Scientist: A phenylalanine on one of the target's strands sits amid the site, touched by both a helix and a strand of a 65-residue minibinder. The target is pyrimidine (deoxy)nucleoside triphosphate pyrophosphohydrolase from Halolamina.

Target sequence: MSRQFAVTQKAVLFGPERRLLLLENEAGVWELPGGQLHTGEQPVPGLQRAIRETTGLDASVDGPILNSAWEIDEGGAFAAVYRARSPTEQATLAGDHVRAVWLAPDEALERDLNSTQKRAIELAGDS

Starting binder: MSEEERESRERMAHVQALAEADFDEFDYLMSNGRDGIMELENEGHRFILHYDFENVILTIEALKQ

Predicted complex (target, then binder):
């Protein structure tokens, strides 16, 4: 039986002070920066565009650290998570996000993140 | 829990294991800038992956229980 997965890209995005970015949406949910790819986008450029659109930051992507797949109400979701770097912590939020915080990895793990995001943060912090 | 629900969970667990184990193959499939198809195996289970580049949808079909 086949199953379709909506594809999204996420980043454990570090600033210059060894802190990573978390975003809070209007529903109070914390998440890693990223977004869905647009038609015709390659994964890394698409992730960079999504980060720029939502945060104003110019990220460099160091490489992939984790894939995950899970069920959602209308099929499946697939996330590819990357380690990335920003030259600054000066974000300008757009879209549906209301708050941005830069946290050390151990502080970020205390937030109410899903298990995939926590595992990605752990993997990115170890390297 | 019905048998159908159990089998669905088991299939999804195998898809999750495939995605985690074969990261490079997924990255390759999605990074070619075109539709793609790939057959992969993980722990004795075979899968066909179809990437729809235009719609950005990944389809994963399990071929064997």
């Amino acid at each position: 039986m086949s199953r379709q997965f909506a594809v999204t890209q996420k980043a454990v995005l570090f600033g210059p002070e060894r802190r990573l970015l978390l975003l809070e949406n209007e529903a109070g949910v914390w998440e890693l920066p990223g977004g869905q790819l647009h038609t015709g986008e390659q994964p890394v450029p698409g992730l960079q565009r999504a980060i720029r659109e939502t945060t104003g930051l110019d990220a460099s992507v160091d490489g992939p650290i984790l894939n995950s797949a899970w069920e959602i109400d209308e099929g499946g979701a697939f996330a590819a998570v990357y380690r990335a770097r920003s030259p600054t912590e000066q974000a300008t939020l757009a879209g549906d996000h209301v708050r941005a915080v830069w946290l050390a990895p151990d502080e970020a793990l205390e937030r109410d993140l899903n298990s995939t995001q926590k595992r990605a943060i752990e993997l990115a912090g170890d390297s | 829990m019905s048998e159908e629900e159990r089998e669905s969970r088991e299939r999804m667990a195998h898809v999750q294991a495939l995605a985690e184990a074969d990261f490079d193959e997924f990255d390759y499939l999605m990074s070619n800038g075109r539709d793609g198809i790939m057959e992969l195996e993980n722990e004795g289970h075979r899968f066909i992956l179809h990437y729809d580049f235009e719609n950005v949808i990944l389809t994963i079909e399990a071929l064997k229980q």

Colleague: Every structure and binding effect we discuss is computed, and none is measured. Each mutant is built on the best binder so far, the reference, and compared with it.

Scientist: Leu58, on the binder's third strand, pairs its backbone with target Phe5 and rests against target Phe78. Is Leu58→Tyr better, worse or equivalent?

Colleague: Equivalent in the prediction, so the reference stays. Tyrosine keeps both contacts and reaches target Val7, suggesting room for a ring.

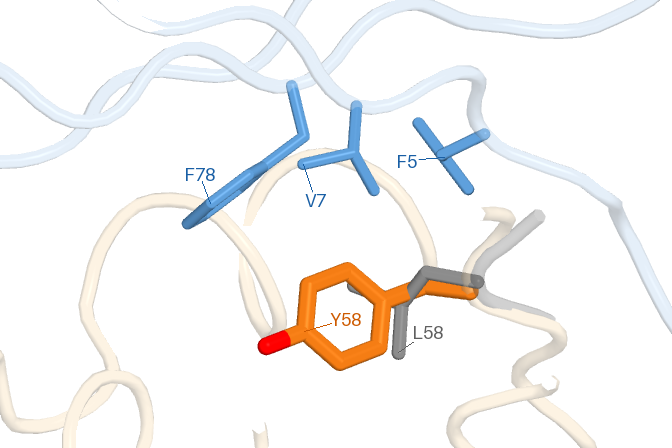
Leu58→Tyr, with the old side chain gray, the new one orange, and target Phe5, Val7 and Phe78 blue. In every panel, a dashed line is a polar contact in that particular model; only those that persist from model to model count as bonds in the text.

Scientist: What is the expected outcome of Leu58→Glu, at that same position?

Colleague: Binding is likely much impaired, and no reliable pose emerges. Burying a carboxylate beside target Phe78 probably costs too much lost hydration.

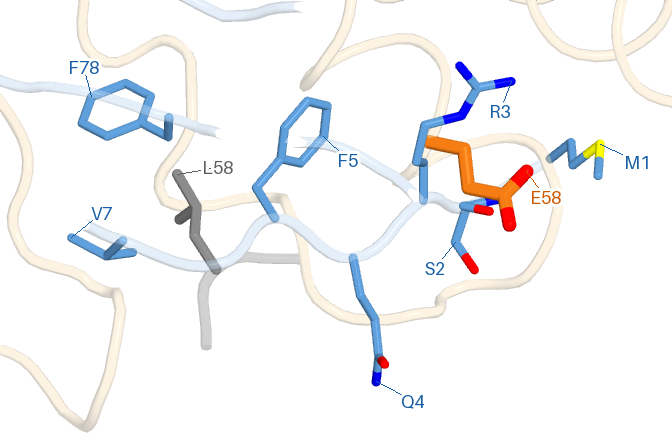
Leu58→Glu laid onto the reference pose, with target Met1 through Phe5, Val7 and Phe78.

Scientist: Phe26, in the binder's second helix, also lies against target Phe78, while Asn32, in a binder loop, grazes target Gln42. What is the impact of Phe26→His + Asn32→His?

Colleague: Negative, most likely, and the predicted pose is uncertain. Histidine may be too polar beside Phe78, but either replacement could be responsible.

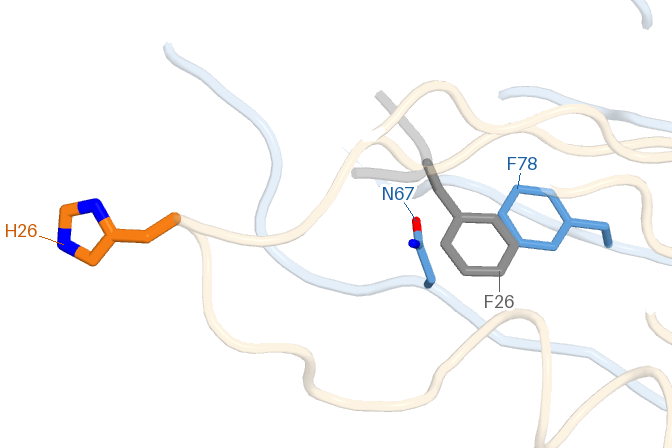
Phe26→His laid onto the reference pose, with target Asn67 and Phe78.

Scientist: Is complex formation favoured or disfavoured by Phe26→Gln alone?

Colleague: Predicted to be disfavoured, again without a dependable pose. An amide is presumably a poor substitute for a nonpolar surface against target Phe78.

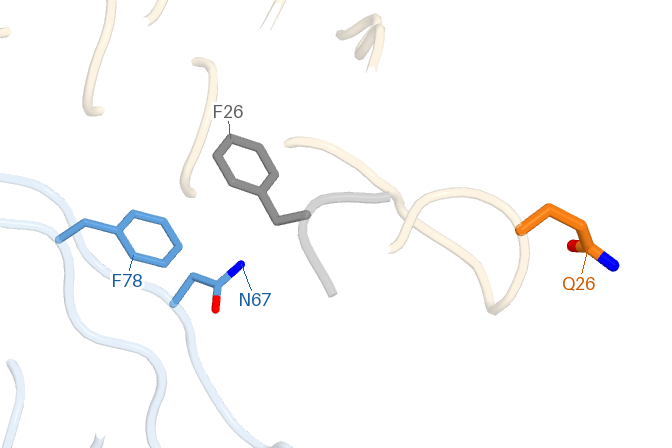
Phe26→Gln overlaid on the reference pose, beside target Asn67 and Phe78.

Scientist: Arg11, in the binder's first helix, only brushes target Met1. Will Arg11→Phe let the binder engage more strongly?

Colleague: Yes, far more strongly by prediction, and this becomes the reference. The ring lies against target Met1 and Arg3, and binder Ala19 gains packing with target Asn67. The benefit could come from packing or from removing a positive charge near Arg3.

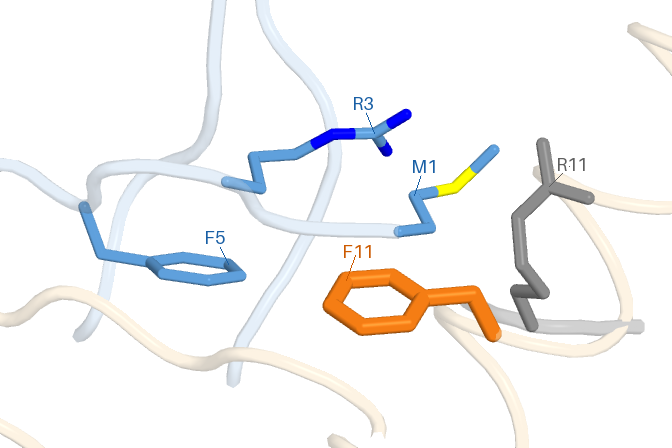
Arg11→Phe with target Met1, Arg3 and Phe5.

Scientist: Phe23, in the binder's second helix, contacts target Pro64 and Asn67. Does Phe23→Val make a better, worse or equivalent binder?

Colleague: A better one, as modelled, and it is carried forward. Valine keeps only the Pro64 contact, so the contacts don't explain the gain. Perhaps a compact side chain fits more easily.

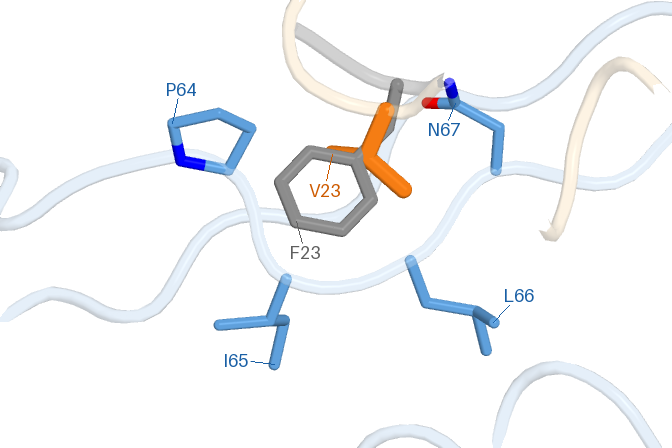
Phe23→Val with target Pro64, Ile65, Leu66 and Asn67.

Scientist: Binder Phe26 meets target Phe78, and Tyr51, on the binder's second strand, skims target Val7 and Leu37. What do you expect from Phe26→Leu + Tyr51→Arg?

Colleague: Impaired binding is expected relative to the reference. Leucine still meets Phe78, but binder Met30 loses that contact, and arginine just grazes Leu37. A charge near this nonpolar patch may be the cost, though the pair doesn't isolate it.

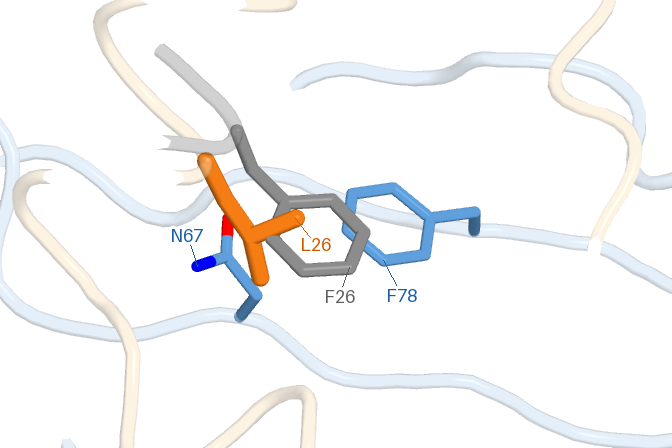
Phe26→Leu with target Asn67 and Phe78.

Scientist: Ile57, on the binder's third strand, leans on target Gln4. How would you describe the impact of Ile57→Leu?

Colleague: Negligible, according to the prediction, so isoleucine stays. Leucine touches Gln4 too, as might be expected of such a similar side chain.

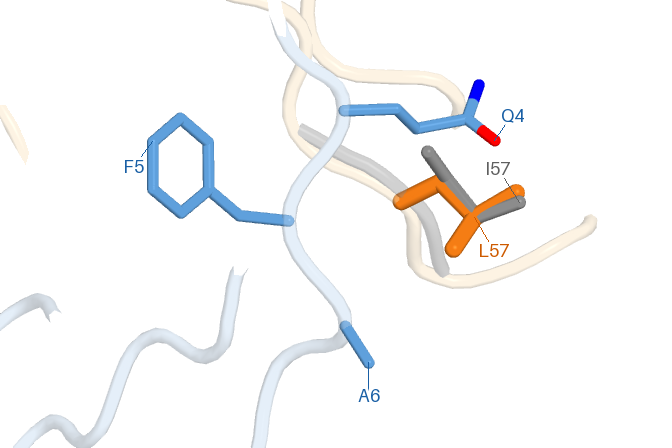
Ile57→Leu with target Gln4, Phe5 and Ala6.

Scientist: Binder Phe11 sits against target Met1 and Arg3. Does Phe11→Glu favour or disfavour the complex?

Colleague: It is predicted to disfavour it heavily. Glutamate forms a salt bridge with Arg3, but lies near the like charge of target Glu71, and binder Ser8 loses its hydrogen bonds to both. Those costs seem to outweigh the bridge.

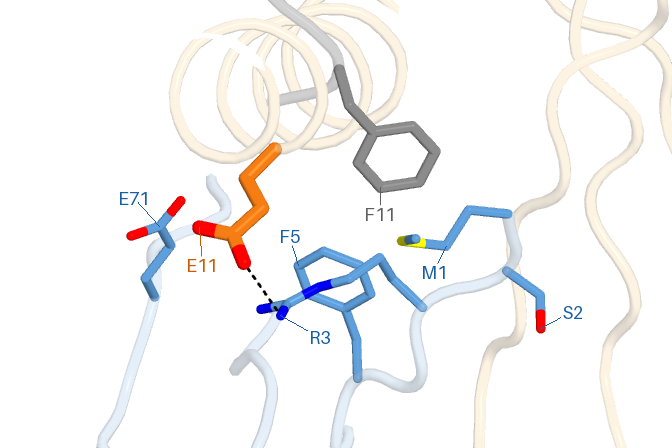
Phe11→Glu with target Met1, Ser2, Arg3, Phe5 and Glu71.

Scientist: Binder Phe26 rests on target Phe78, and Glu61, on the binder's third strand, touches target Ser2. Will Phe26→Leu + Glu61→Asp strengthen engagement?

Colleague: No, the modelled binding is about as strong, and the reference is unchanged. Leucine keeps the Phe78 contact, and aspartate hydrogen-bonds to Ser2. Unless aspartate offsets a loss, leucine is tolerated here, which points to Tyr51→Arg as the liability in the earlier pair.

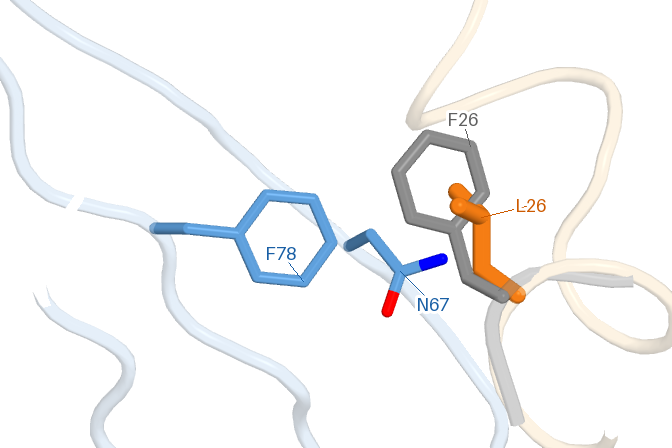
Phe26→Leu beside target Asn67 and Phe78.

Scientist: Staying with the binder's ring against target Phe78, is Phe26→Glu better, worse or equivalent?

Colleague: Far worse, as computed. Glutamate finds no lasting partner on the target, and binder Met30 also loses Phe78. As with glutamine, a polar group appears unsuited to covering that ring, and a full charge probably adds to the penalty.

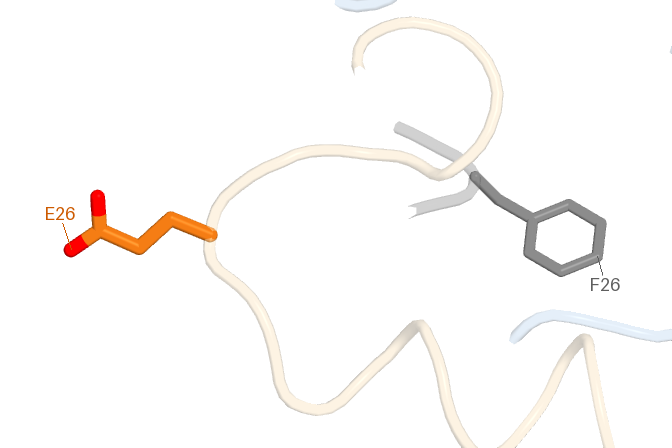
Phe26→Glu with the old binder laid onto the new pose, and no target residue close enough to draw.

Scientist: Binder Phe11 contacts target Met1 and Arg3, and Asp22, in a binder loop, brushes target Asn67. What is the expected outcome of Phe11→Ala + Asp22→Asn?

Colleague: Likely comparable to the reference, which holds. Alanine scarcely reaches Met1 and Arg3, and asparagine still only brushes Asn67. Unless asparagine compensates, the earlier predicted gain at position 11 probably owes more to losing arginine than to adding a ring.

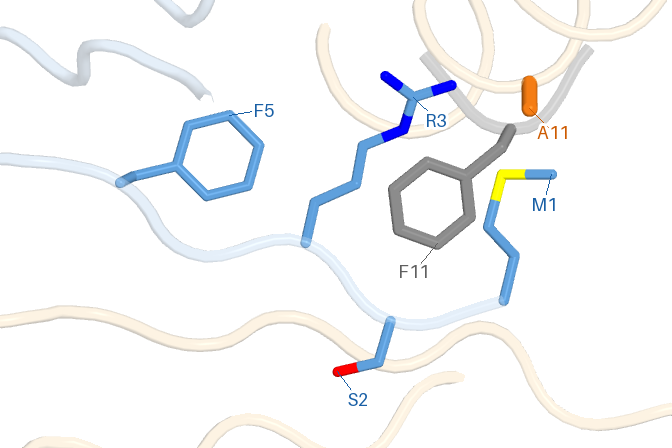
Phe11→Ala with target Met1, Ser2, Arg3 and Phe5.

Scientist: Binder Ile57 lies alongside target Gln4. What impact does Ile57→Gln have?

Colleague: Most likely negligible in the model, so it isn't kept. Glutamine stays against Gln4 and adds a hydrogen bond to it, while binder Val56 loses contact with target Val7. The new bond may gain little because both amides could equally bond to water.

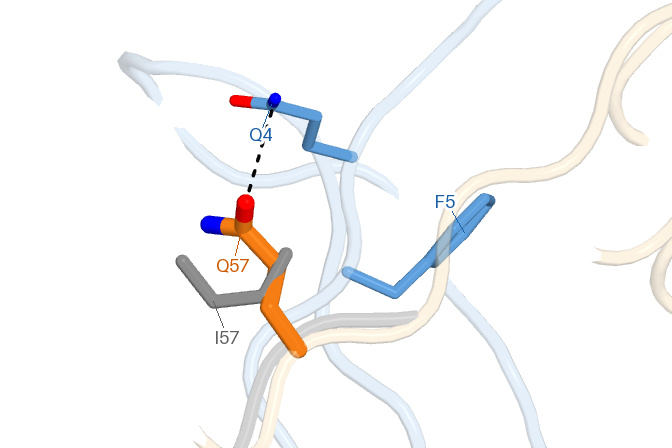
Ile57→Gln with target Gln4 and Phe5.

Scientist: Binder Asp22 skims target Asn67, and Met30, in the binder's second helix, presses on target Val7 and Phe78. Is complex formation favoured or disfavoured by Asp22→His + Met30→Leu?

Colleague: Favoured in the prediction, and both replacements join the reference. Histidine only grazes Asn67, and leucine lightly touches target Val7, Pro43 and Phe78. Binder Val23 gains target Ile65 and Leu66, but it does so in mutants that don't improve, too. The contacts leave the gain unexplained, and neither replacement can be credited alone.

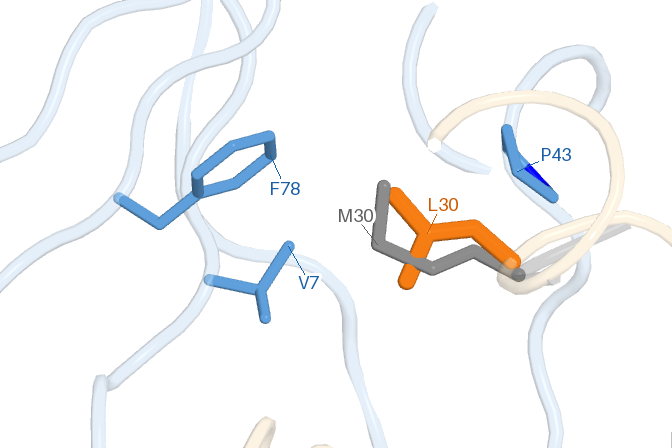
Met30→Leu with target Val7, Pro43 and Phe78.

Scientist: Binder Val23 now nestles against target Pro64, Ile65 and Leu66. Will Val23→Arg let the binder engage more strongly?

Colleague: No, less strongly by prediction, so valine stays. Arginine contacts target Pro64 and Asn67 and hydrogen-bonds to the Ile65 backbone, but the backbone of binder Ala19 loses its bond to Asn67. Like the original phenylalanine, arginine may be too bulky for the helix to settle comfortably.

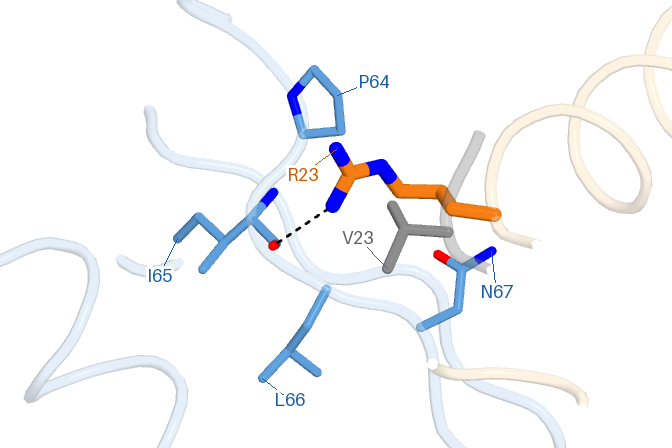
Val23→Arg with target Pro64, Ile65, Leu66 and Asn67.

Scientist: On the binder's third strand, Ile57 touches target Gln4, and Ala62 pairs its backbone with target Met1. How would you describe the impact of Ile57→Tyr + Ala62→Met?

Colleague: Expected to be negligible, and the reference stands. Tyrosine rests on Gln4 and methionine keeps the backbone pairing, though binder Ser31 loses its bond to target Gln42. Strand pairing uses main-chain atoms, which may be why these side chains can vary.

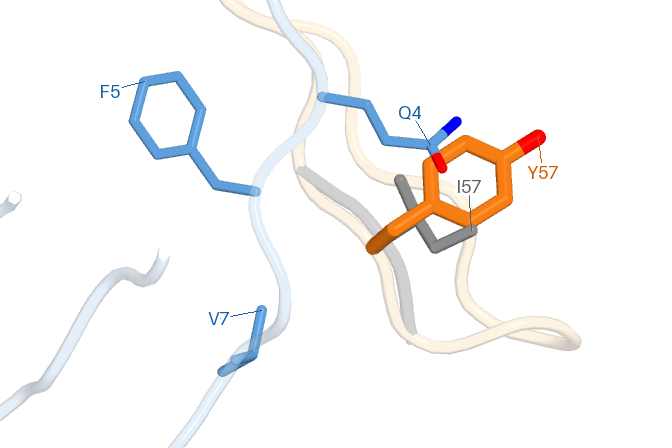
Ile57→Tyr with target Gln4, Phe5 and Val7.

Scientist: Which binder comes out best overall?

Colleague: The one carrying Arg11→Phe + Asp22→His + Phe23→Val + Met30→Leu. It is predicted to bind far better than the start, and its interface is modelled with confidence.

Final binder: MSEEERESREFMAHVQALAEAHVDEFDYLLSNGRDGIMELENEGHRFILHYDFENVILTIEALKQ

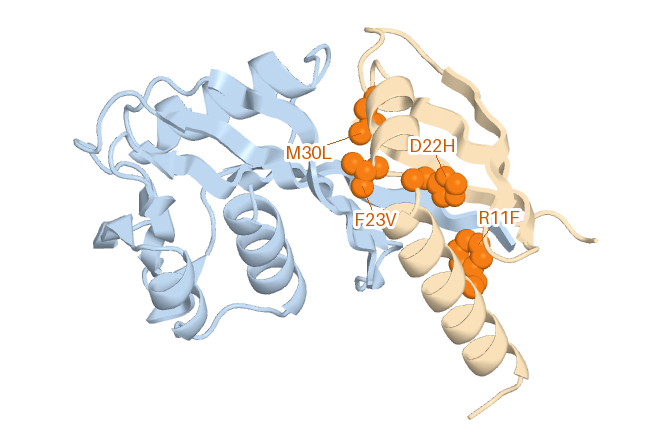
The whole final complex, with the target pale blue, the binder pale orange, and side chains that differ from the start as orange spheres.

Scientist: So what does this target want from a binder?

Colleague: The predictions favour a strand that pairs with the target's first strand, through backbone bonds from binder Leu58, Ile60 and Ala62 to target Phe5, Arg3 and Met1. Around it, nonpolar side chains cover two target rings: binder Met12, Val15 and Ile60 on Phe5, and binder Phe26 and Leu58 on Phe78.

On the binder, they favour leucine or tyrosine at 58, phenylalanine or perhaps leucine at 26, compact valine at 23, and an uncharged, nonpolar residue at 11. His22 and Leu30 are favoured as a pair, while 57 accepts varied side chains. They argue against glutamate at 58, polar groups at 26, either charge at 11, bulk at 23, and probably arginine at 51. An extra salt bridge or hydrogen bond is not in itself a sign of stronger predicted binding.